# Fitting a minibinder to dihydrofolate reductase

The starting design is a helical minibinder of 64 residues, modelled against the surface of dihydrofolate reductase from Eubacteriales.

Target sequence: MIAIAAVDRNWAIGYKGELLISLPEDQKGVFRKYTSGNTVAFGRKTLQTFKDEKLLPKRVNIILTRNESFEKEGAVILHNEDQLRDYENSHPDEKIFLIGGAEVYRTMLHLCDEAIITYINKEFTADAYFPNLDELEDWELSEVEPEVVSAVGVSFNVRHYKRIIN

Starting design: MDFEELFKKYKKLSNDELKLEVGKLLAKDDEDEDKEFEEFIEYLEKEDERIYKIAYEFWEKFFQ

Modelled complex:
Amino acid sequence: MIAIAAVDRNWAIGYKGELLISLPEDQKGVFRKYTSGNTVAFGRKTLQTFKDEKLLPKRVNIILTRNESFEKEGAVILHNEDQLRDYENSHPDEKIFLIGGAEVYRTMLHLCDEAIITYINKEFTADAYFPNLDELEDWELSEVEPEVVSAVGVSFNVRHYKRIIN
Amino acid sequence: MDFEELFKKYKKLSNDELKLEVGKLLAKDDEDEDKEFEEFIEYLEKEDERIYKIAYEFWEKFFQ
């Protein structure tokens, strides 16, 4: 699987259940570009950040929740890591993107062999984080895309990470 | 999208705050709202030059 996230200089991803900053260049030029036509997996809290709790269009939406009674029309509902691994194994032609939130990244990053990180050149007040891949020995930076200056007044680089396999 | 409600909100914002709010509006994964944004630009052109110019920069970047 591929993790995809936007982080600040301290690998923060959110504050009080919200994104740190909304960047249309990231949403359209990175997130939608990579995930559209593919599969996305996310926790139920992340669904609550979508407009009107609507599923992301043009993607298979996997919602990860321990609630066995949870239902959402049009979504694939999975309840644990084993089910997500089984889904991936039974769908070898699907690209699966792990898109958040913080608990999902923390507990399921080990299922990923790639990460696409929008690295925002700013620090924000935050309470939610992505694991700092620069501090992990089993991850390496493989590519840095050119700087994008957002119309909102910050800049970012898209970084590609790969998990090191023995 | 309620143009009058958004306009009343935007009138109270500094230019930096306005860029953040327009960025938030356009960072949604919703093609119908992207089309409505173009209509909102036409509305703003008649109502407020400052807000129009900022929103037009976003429109030009993403839709032109």

The binder's second helix lies along target residues 21 to 24. A loop and the start of the third helix then present acidic side chains to target K28, R32, K51, K58 and R59. From the fourth helix, the binder's F58 rests on target A151 and V152, K61 pairs with target E25, and F62 lies against target P24, E25 and K28.

All structures and binding changes here come from a model's predictions of the interface, not from measurements. Each design is made from, and compared with, the best one so far, called the reference. Residues belong to the binder unless marked as the target's.

## The loop's entrance and the flanking helices

How does A27S look for binding?

Result: Promising; predicted binding improves. At the start of the loop, alanine touches target S22 and P24, whereas serine rests against target Q27. A small polar side chain may suit that glutamine, though no new hydrogen bond appears to explain the gain. This design becomes the reference.

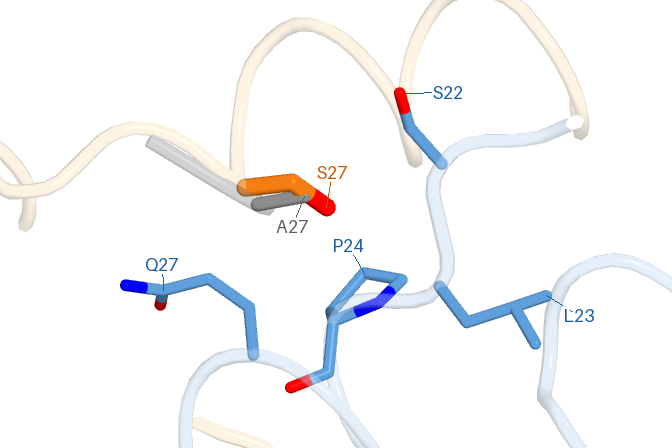
A27S near target S22, P24 and Q27, with the old side chain in gray, the new one in orange and target residues in blue. Throughout, dashed lines are the polar contacts of just the one model drawn; only those that persist from model to model count as bonds in the text.

Is binding better after G23R+E33W+K61G, or not?

Result: Not. It is predicted to be far worse, and the model cannot place the binder reliably. In the reference, G23 grazes target S22, P24 and V152, while E33 and K61 form salt bridges with target K28 and E25. Crowding at the glycine or the loss of either charge pair could be responsible.

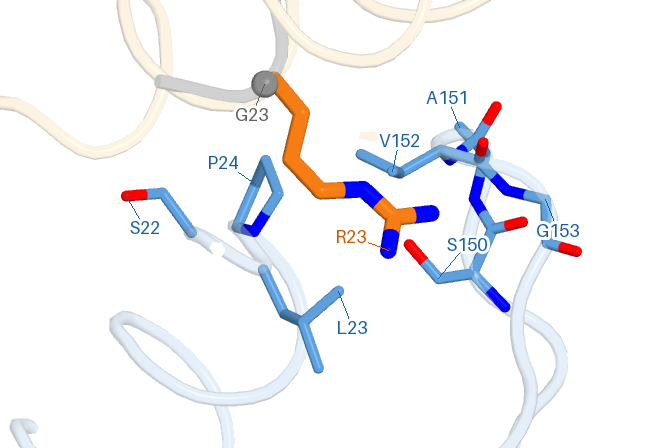
G23R laid onto the reference pose, near target S22, P24 and V152.

Up, down or flat: how does F62Y affect binding?

Result: Down, and sharply, in the prediction. Tyrosine keeps this fourth-helix position against target P24 and E25 and adds a hydrogen bond to E25, but loses phenylalanine's contact with target K28. The hydroxyl may shift the ring out of its seat, so an extra hydrogen bond need not be a gain.

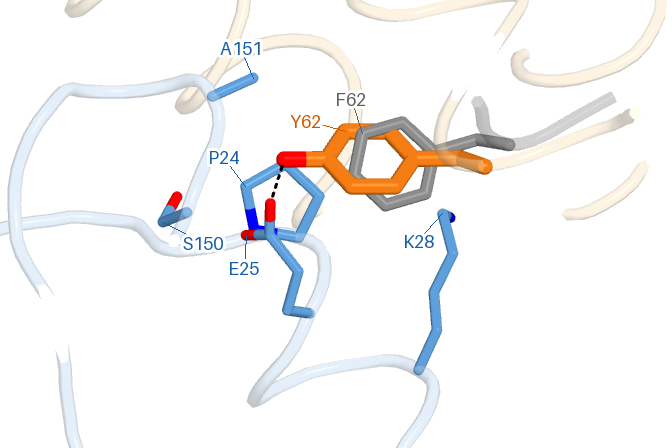
F62Y beside target P24, E25 and K28.

## The loop and the target's basic patch

What is the outlook for G23R+S27R+D29E?

Result: Poor; predicted binding deteriorates greatly, with no dependable pose. Two arginines replace small residues close to the target. D29, which hydrogen-bonds to target Q27 and pairs with target R59, also grows longer. Excess bulk is a plausible cause, but no single mutation can be blamed.

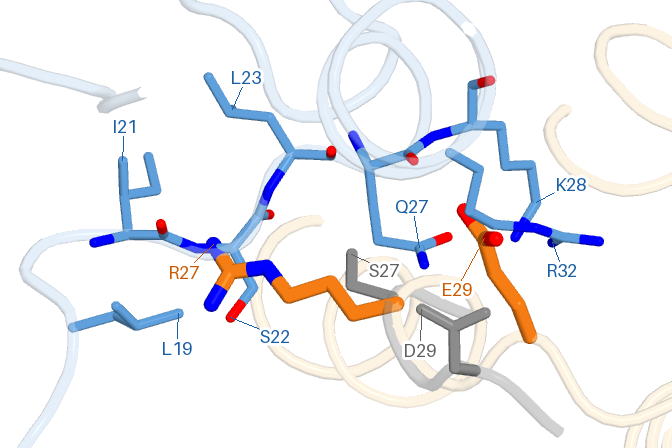
D29E and S27R laid onto the reference pose, near target S22, Q27, K28 and R32.

Does D30E make binding better?

Result: No, the model rates it worse. Aspartate at this loop position pairs with target K51. The longer glutamate reaches instead to target Q27, R32, L56, P57 and R59, while D29 loses its hydrogen bond to Q27, its contact with L56 and its salt bridge with R59. The glutamate appears to displace its own neighbour while leaving its former partner behind.

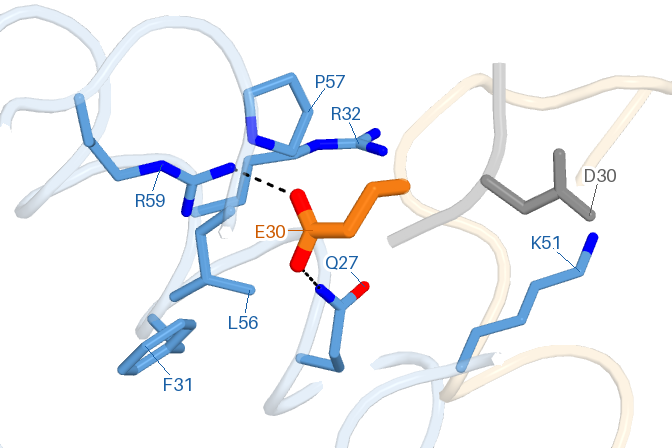
D30E among target Q27, R32, K51, L56 and R59.

Which way does binding move with D16E+K28Q+E38P?

Result: Up, according to the model. Position 16 in the second helix and position 38 in the third have no lasting target contact before or after. In the loop, Q28 now touches target K51, where the binder's lysine had no steady partner, and E31 gains a salt bridge with target K58. Removing a positive charge beside a basic patch could help, but the three mutations share the credit. All are carried into the new reference, along with A27S.

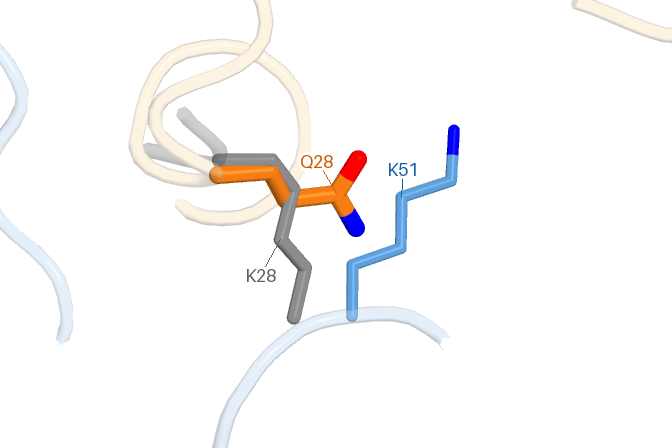
K28Q beside target K51.

## The surface around target P24

How does L20Q+S27T+F62G look for binding?

Result: Poor, with a large predicted loss. L20 in the second helix rests on target I21, which glutamine only brushes. Glycine at 62 gives up the ring's packing on target P24, E25 and K28, and K61 loses its salt bridge with target E25. Threonine at 27 spreads its contacts to target S22, L23 and P24, but that probably cannot offset the missing hydrophobic packing.

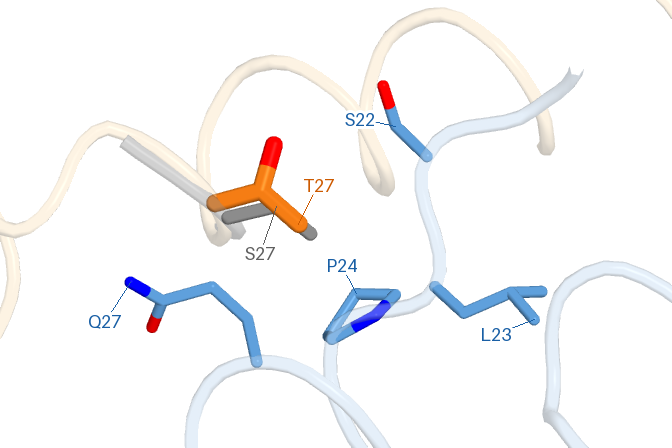
S27T beside target S22, L23, P24 and Q27.

Is binding better after K24L+Q28Y+F58M, or not?

Result: Not; the computed binding is much weaker. Leucine at 24 still touches target S22, and tyrosine at 28 keeps the contact with target K51 while adding a backbone hydrogen bond to target K28. Methionine at 58 retains target A151 and V152 but misses target P24, which F58 reaches in the reference. D29 also lets go of target Q27 and L56. Either loss might matter.

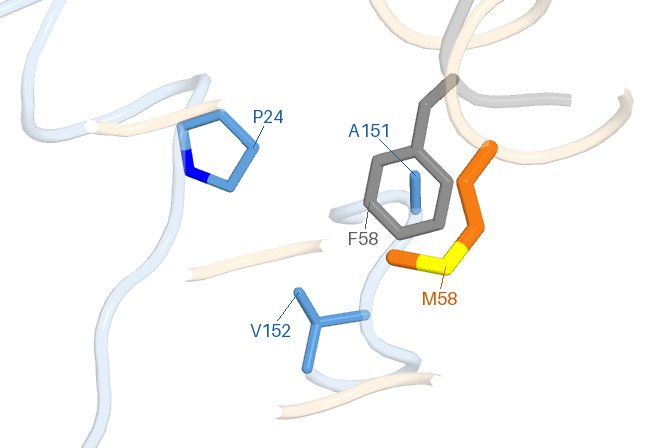
F58M near target P24, A151 and V152.

Up, down or flat: what does G23S do to binding?

Result: Down, the model predicts. Glycine lets the second helix pass close to target S22, P24 and V152. Serine adds a hydrogen bond to the backbone of target S22, and S27 gains one to the backbone of target L23. However, F58 loses target P24 and F62 loses target K28. Even a small side chain here seems to unseat the rings, which would also fit both designs containing G23R.

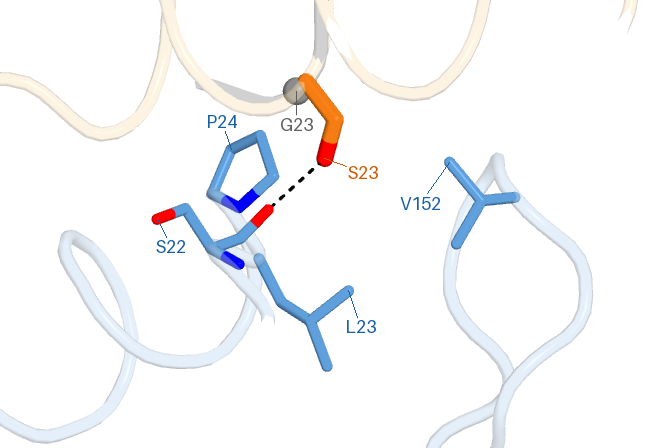
G23S near target S22, L23, P24 and V152.

What are the prospects for F62M?

Result: Unfavorable; predicted binding declines. Methionine touches the same target residues as phenylalanine, P24, E25 and K28, but neighbouring K61 loses its packing and salt bridge with target E25. A rigid, nonpolar ring may hold this part of the helix in a way that a flexible chain does not.

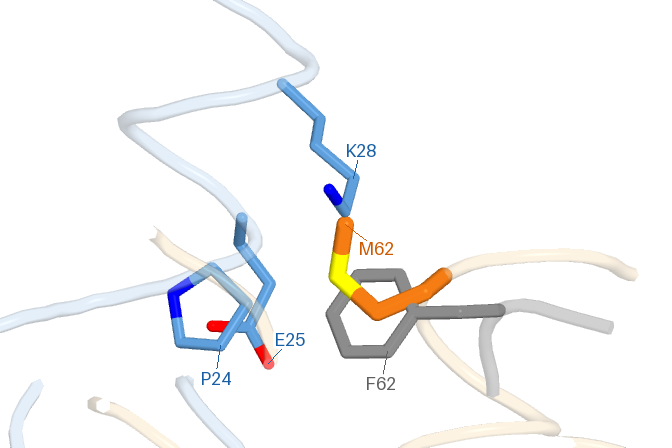
F62M against target P24, E25 and K28.

## The acidic stretch and the aromatic pair

Does binding improve with D29Q+E33R+D34E?

Result: No, it is predicted to be far worse. Glutamine at 29 reduces the salt bridge with target R59 to a hydrogen bond and loses target Q27. In the third helix, arginine at 33 puts a positive charge near target K51, which E33 pairs with in the reference. Glutamate at 34 preserves the salt bridges to target K28 and R32. The two charge changes are the likelier causes, though neither is tested alone.

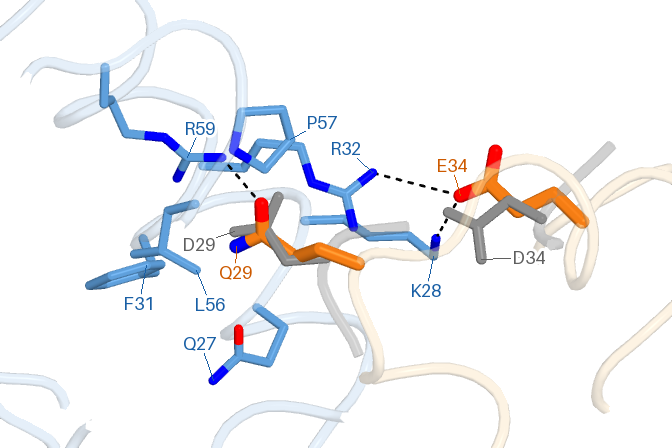
D29Q and D34E near target Q27, K28, R32 and R59.

Where does K24V+F58I+F62M send binding?

Result: Far down, in the model. Valine keeps the contact with target S22. Isoleucine at 58 holds target A151 but loses target P24 and V152, while methionine at 62 loses target E25, as does K61. The drop is larger than with F62M alone, suggesting an added cost from the other mutations, plausibly the removal of the second ring.

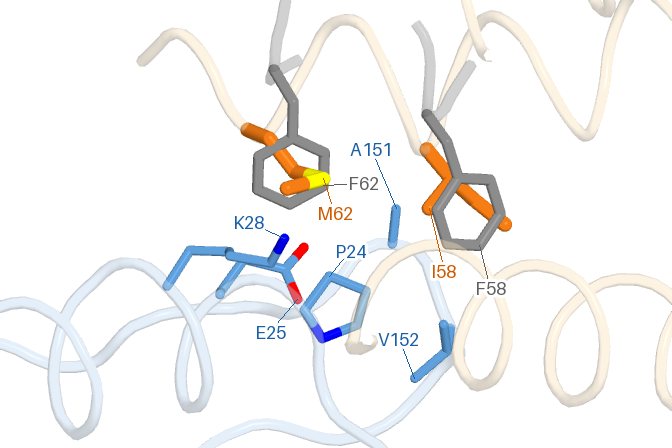
F62M and F58I near target P24, E25, K28, A151 and V152.

How does G23I+D29Y+E31D look for binding?

Result: Poor; predicted binding falls steeply, and no trustworthy pose emerges. Isoleucine adds bulk at the close-lying glycine, tyrosine removes the charge that pairs with target R59, and aspartate shortens the side chain that reaches target K58. Without a pose, their effects cannot be traced.

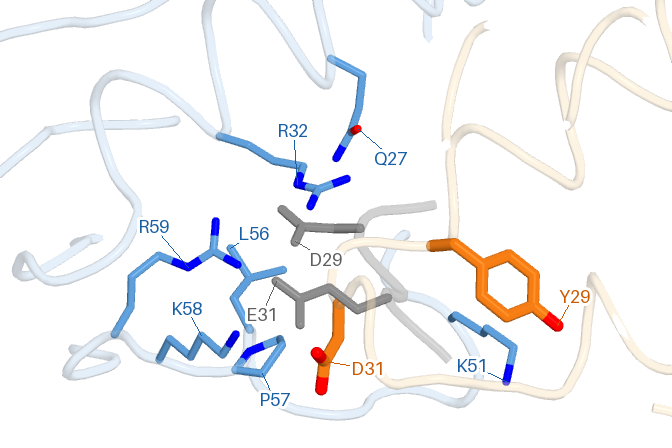
D29Y and E31D with target Q27, L56, K58 and R59.

## The target's 149–152 segment and the binder's loop

Is binding better after K19R, or not?

Result: Not better; it is predicted to be about the same. Lysine in the second helix only skims target A151 and V152. Arginine hydrogen-bonds to the backbone of A151 and lies against V152. These contacts may be too peripheral to matter, and the reference keeps its lysine.

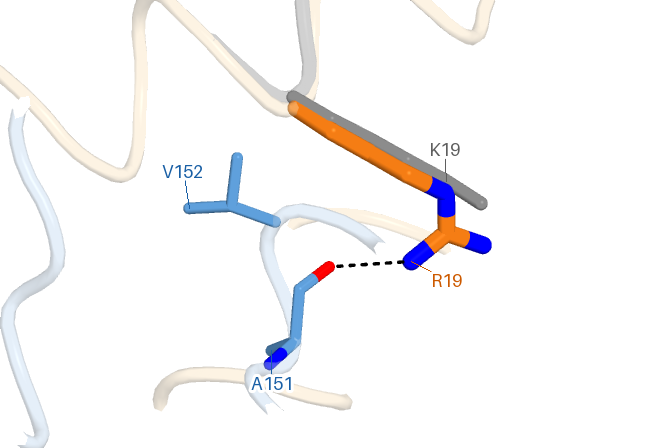
K19R beside target A151 and V152.

Up, down or flat: how does F58L affect binding?

Result: Down, by a wide predicted margin. Phenylalanine spans target P24, A151 and V152, whereas leucine hardly reaches the latter two and misses P24. D29 also loses target Q27, and K61 no longer packs against target E25. Like methionine and isoleucine, leucine seems unable to bridge the two target segments.

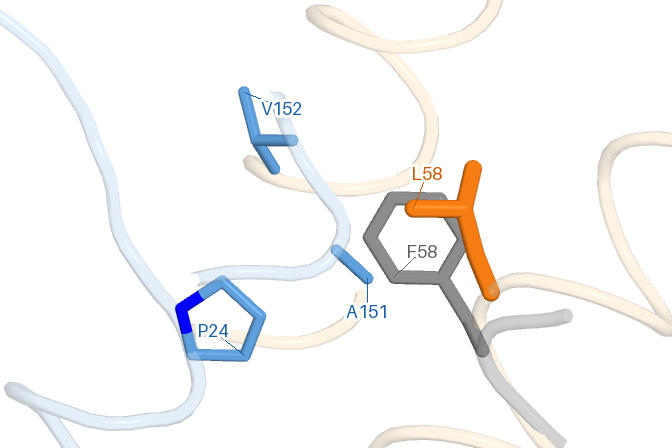
F58L near target P24, A151 and V152.

What is the outlook for E31M?

Result: Poor; modelled binding weakens greatly. At the start of the third helix, methionine gives up the salt bridge with target K58 and makes only a backbone hydrogen bond to target K28. E33 switches from target K51 to target K28, and D34 loses its bridge to that same lysine. The acidic residues appear to work as a network, so removing one rearranges the others.

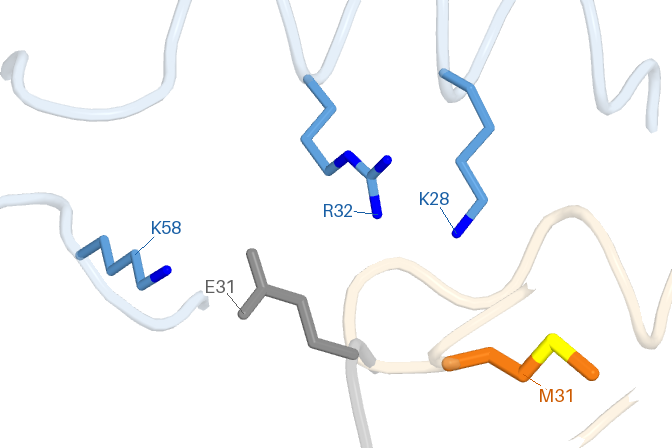
E31M near target K28, R32 and K58.

Does K61A make binding better?

Result: No, the prediction is much worse. Lysine packs against target E25, pairs with its charge and hydrogen-bonds to the backbone of target V149. Alanine keeps no steady contact, and D29 slips off target Q27 and L56. The lysine's length and charge probably both help anchor the fourth helix.

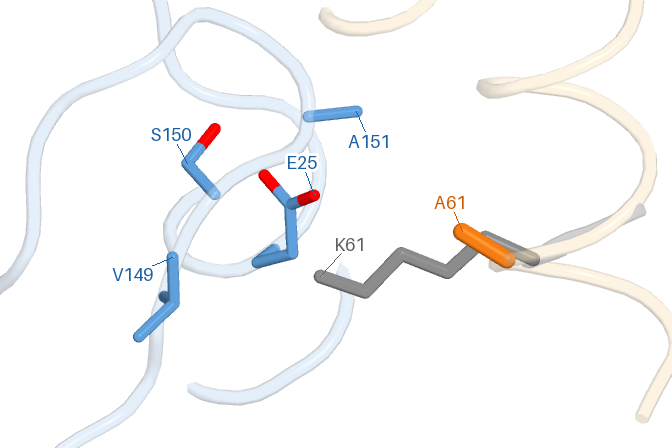
K61A near target E25 and V149.

Which way does binding move with S27Y?

Result: Steeply down, as computed. Tyrosine keeps serine's contact with target Q27 and adds target L19, S22 and L23, but D29 loses target L56 and F58 loses target P24. The ring may act as a wedge, gaining local contacts while disturbing the wider fit.

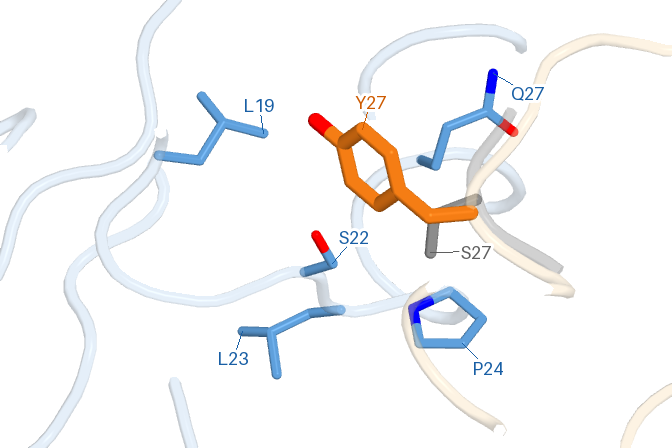
S27Y beside target L19, S22, L23 and Q27.

## What this target wants

The best design carries D16E+A27S+K28Q+E38P. It is predicted to bind far better than the starting design, with a confidently modelled interface.

Final design: MDFEELFKKYKKLSNEELKLEVGKLLSQDDEDEDKEFPEFIEYLEKEDERIYKIAYEFWEKFFQ

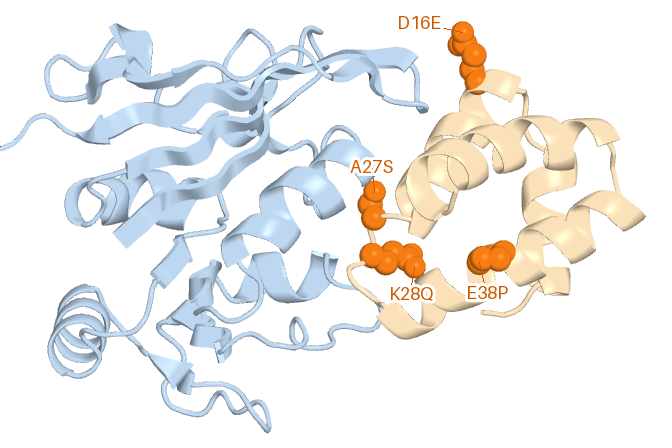
The final complex, with the target in pale blue, the binder in pale orange and side chains that differ from the start as orange spheres.

Around target P24, the predictions favor phenylalanine at both 58 and 62, with K61 between them reaching target E25 and V149. They also favor glycine at 23 and a small serine at 27, where the binder runs close to the target. L20, K24 and L26 line this surface too, but their individual importance is untested.

Facing the target's basic patch, the predictions favor an acidic stretch: D29 for target R59, D30 and E33 for target K51, E31 for target K58, and D34 for target K28 and R32. Only D30 and E31 are tested singly. Neutral Q28 fits beside them, though its benefit is not separated from that of E16 and P38. Position 19 accepts lysine or arginine.

The predictions argue against bulk at 23 or 27, aliphatic replacements for either ring, a hydroxyl on the ring at 62, lengthening D30, and removing the charged side chains at 31 or 61. A new contact is a poor trade here when it unseats the aromatic pair or the salt bridges.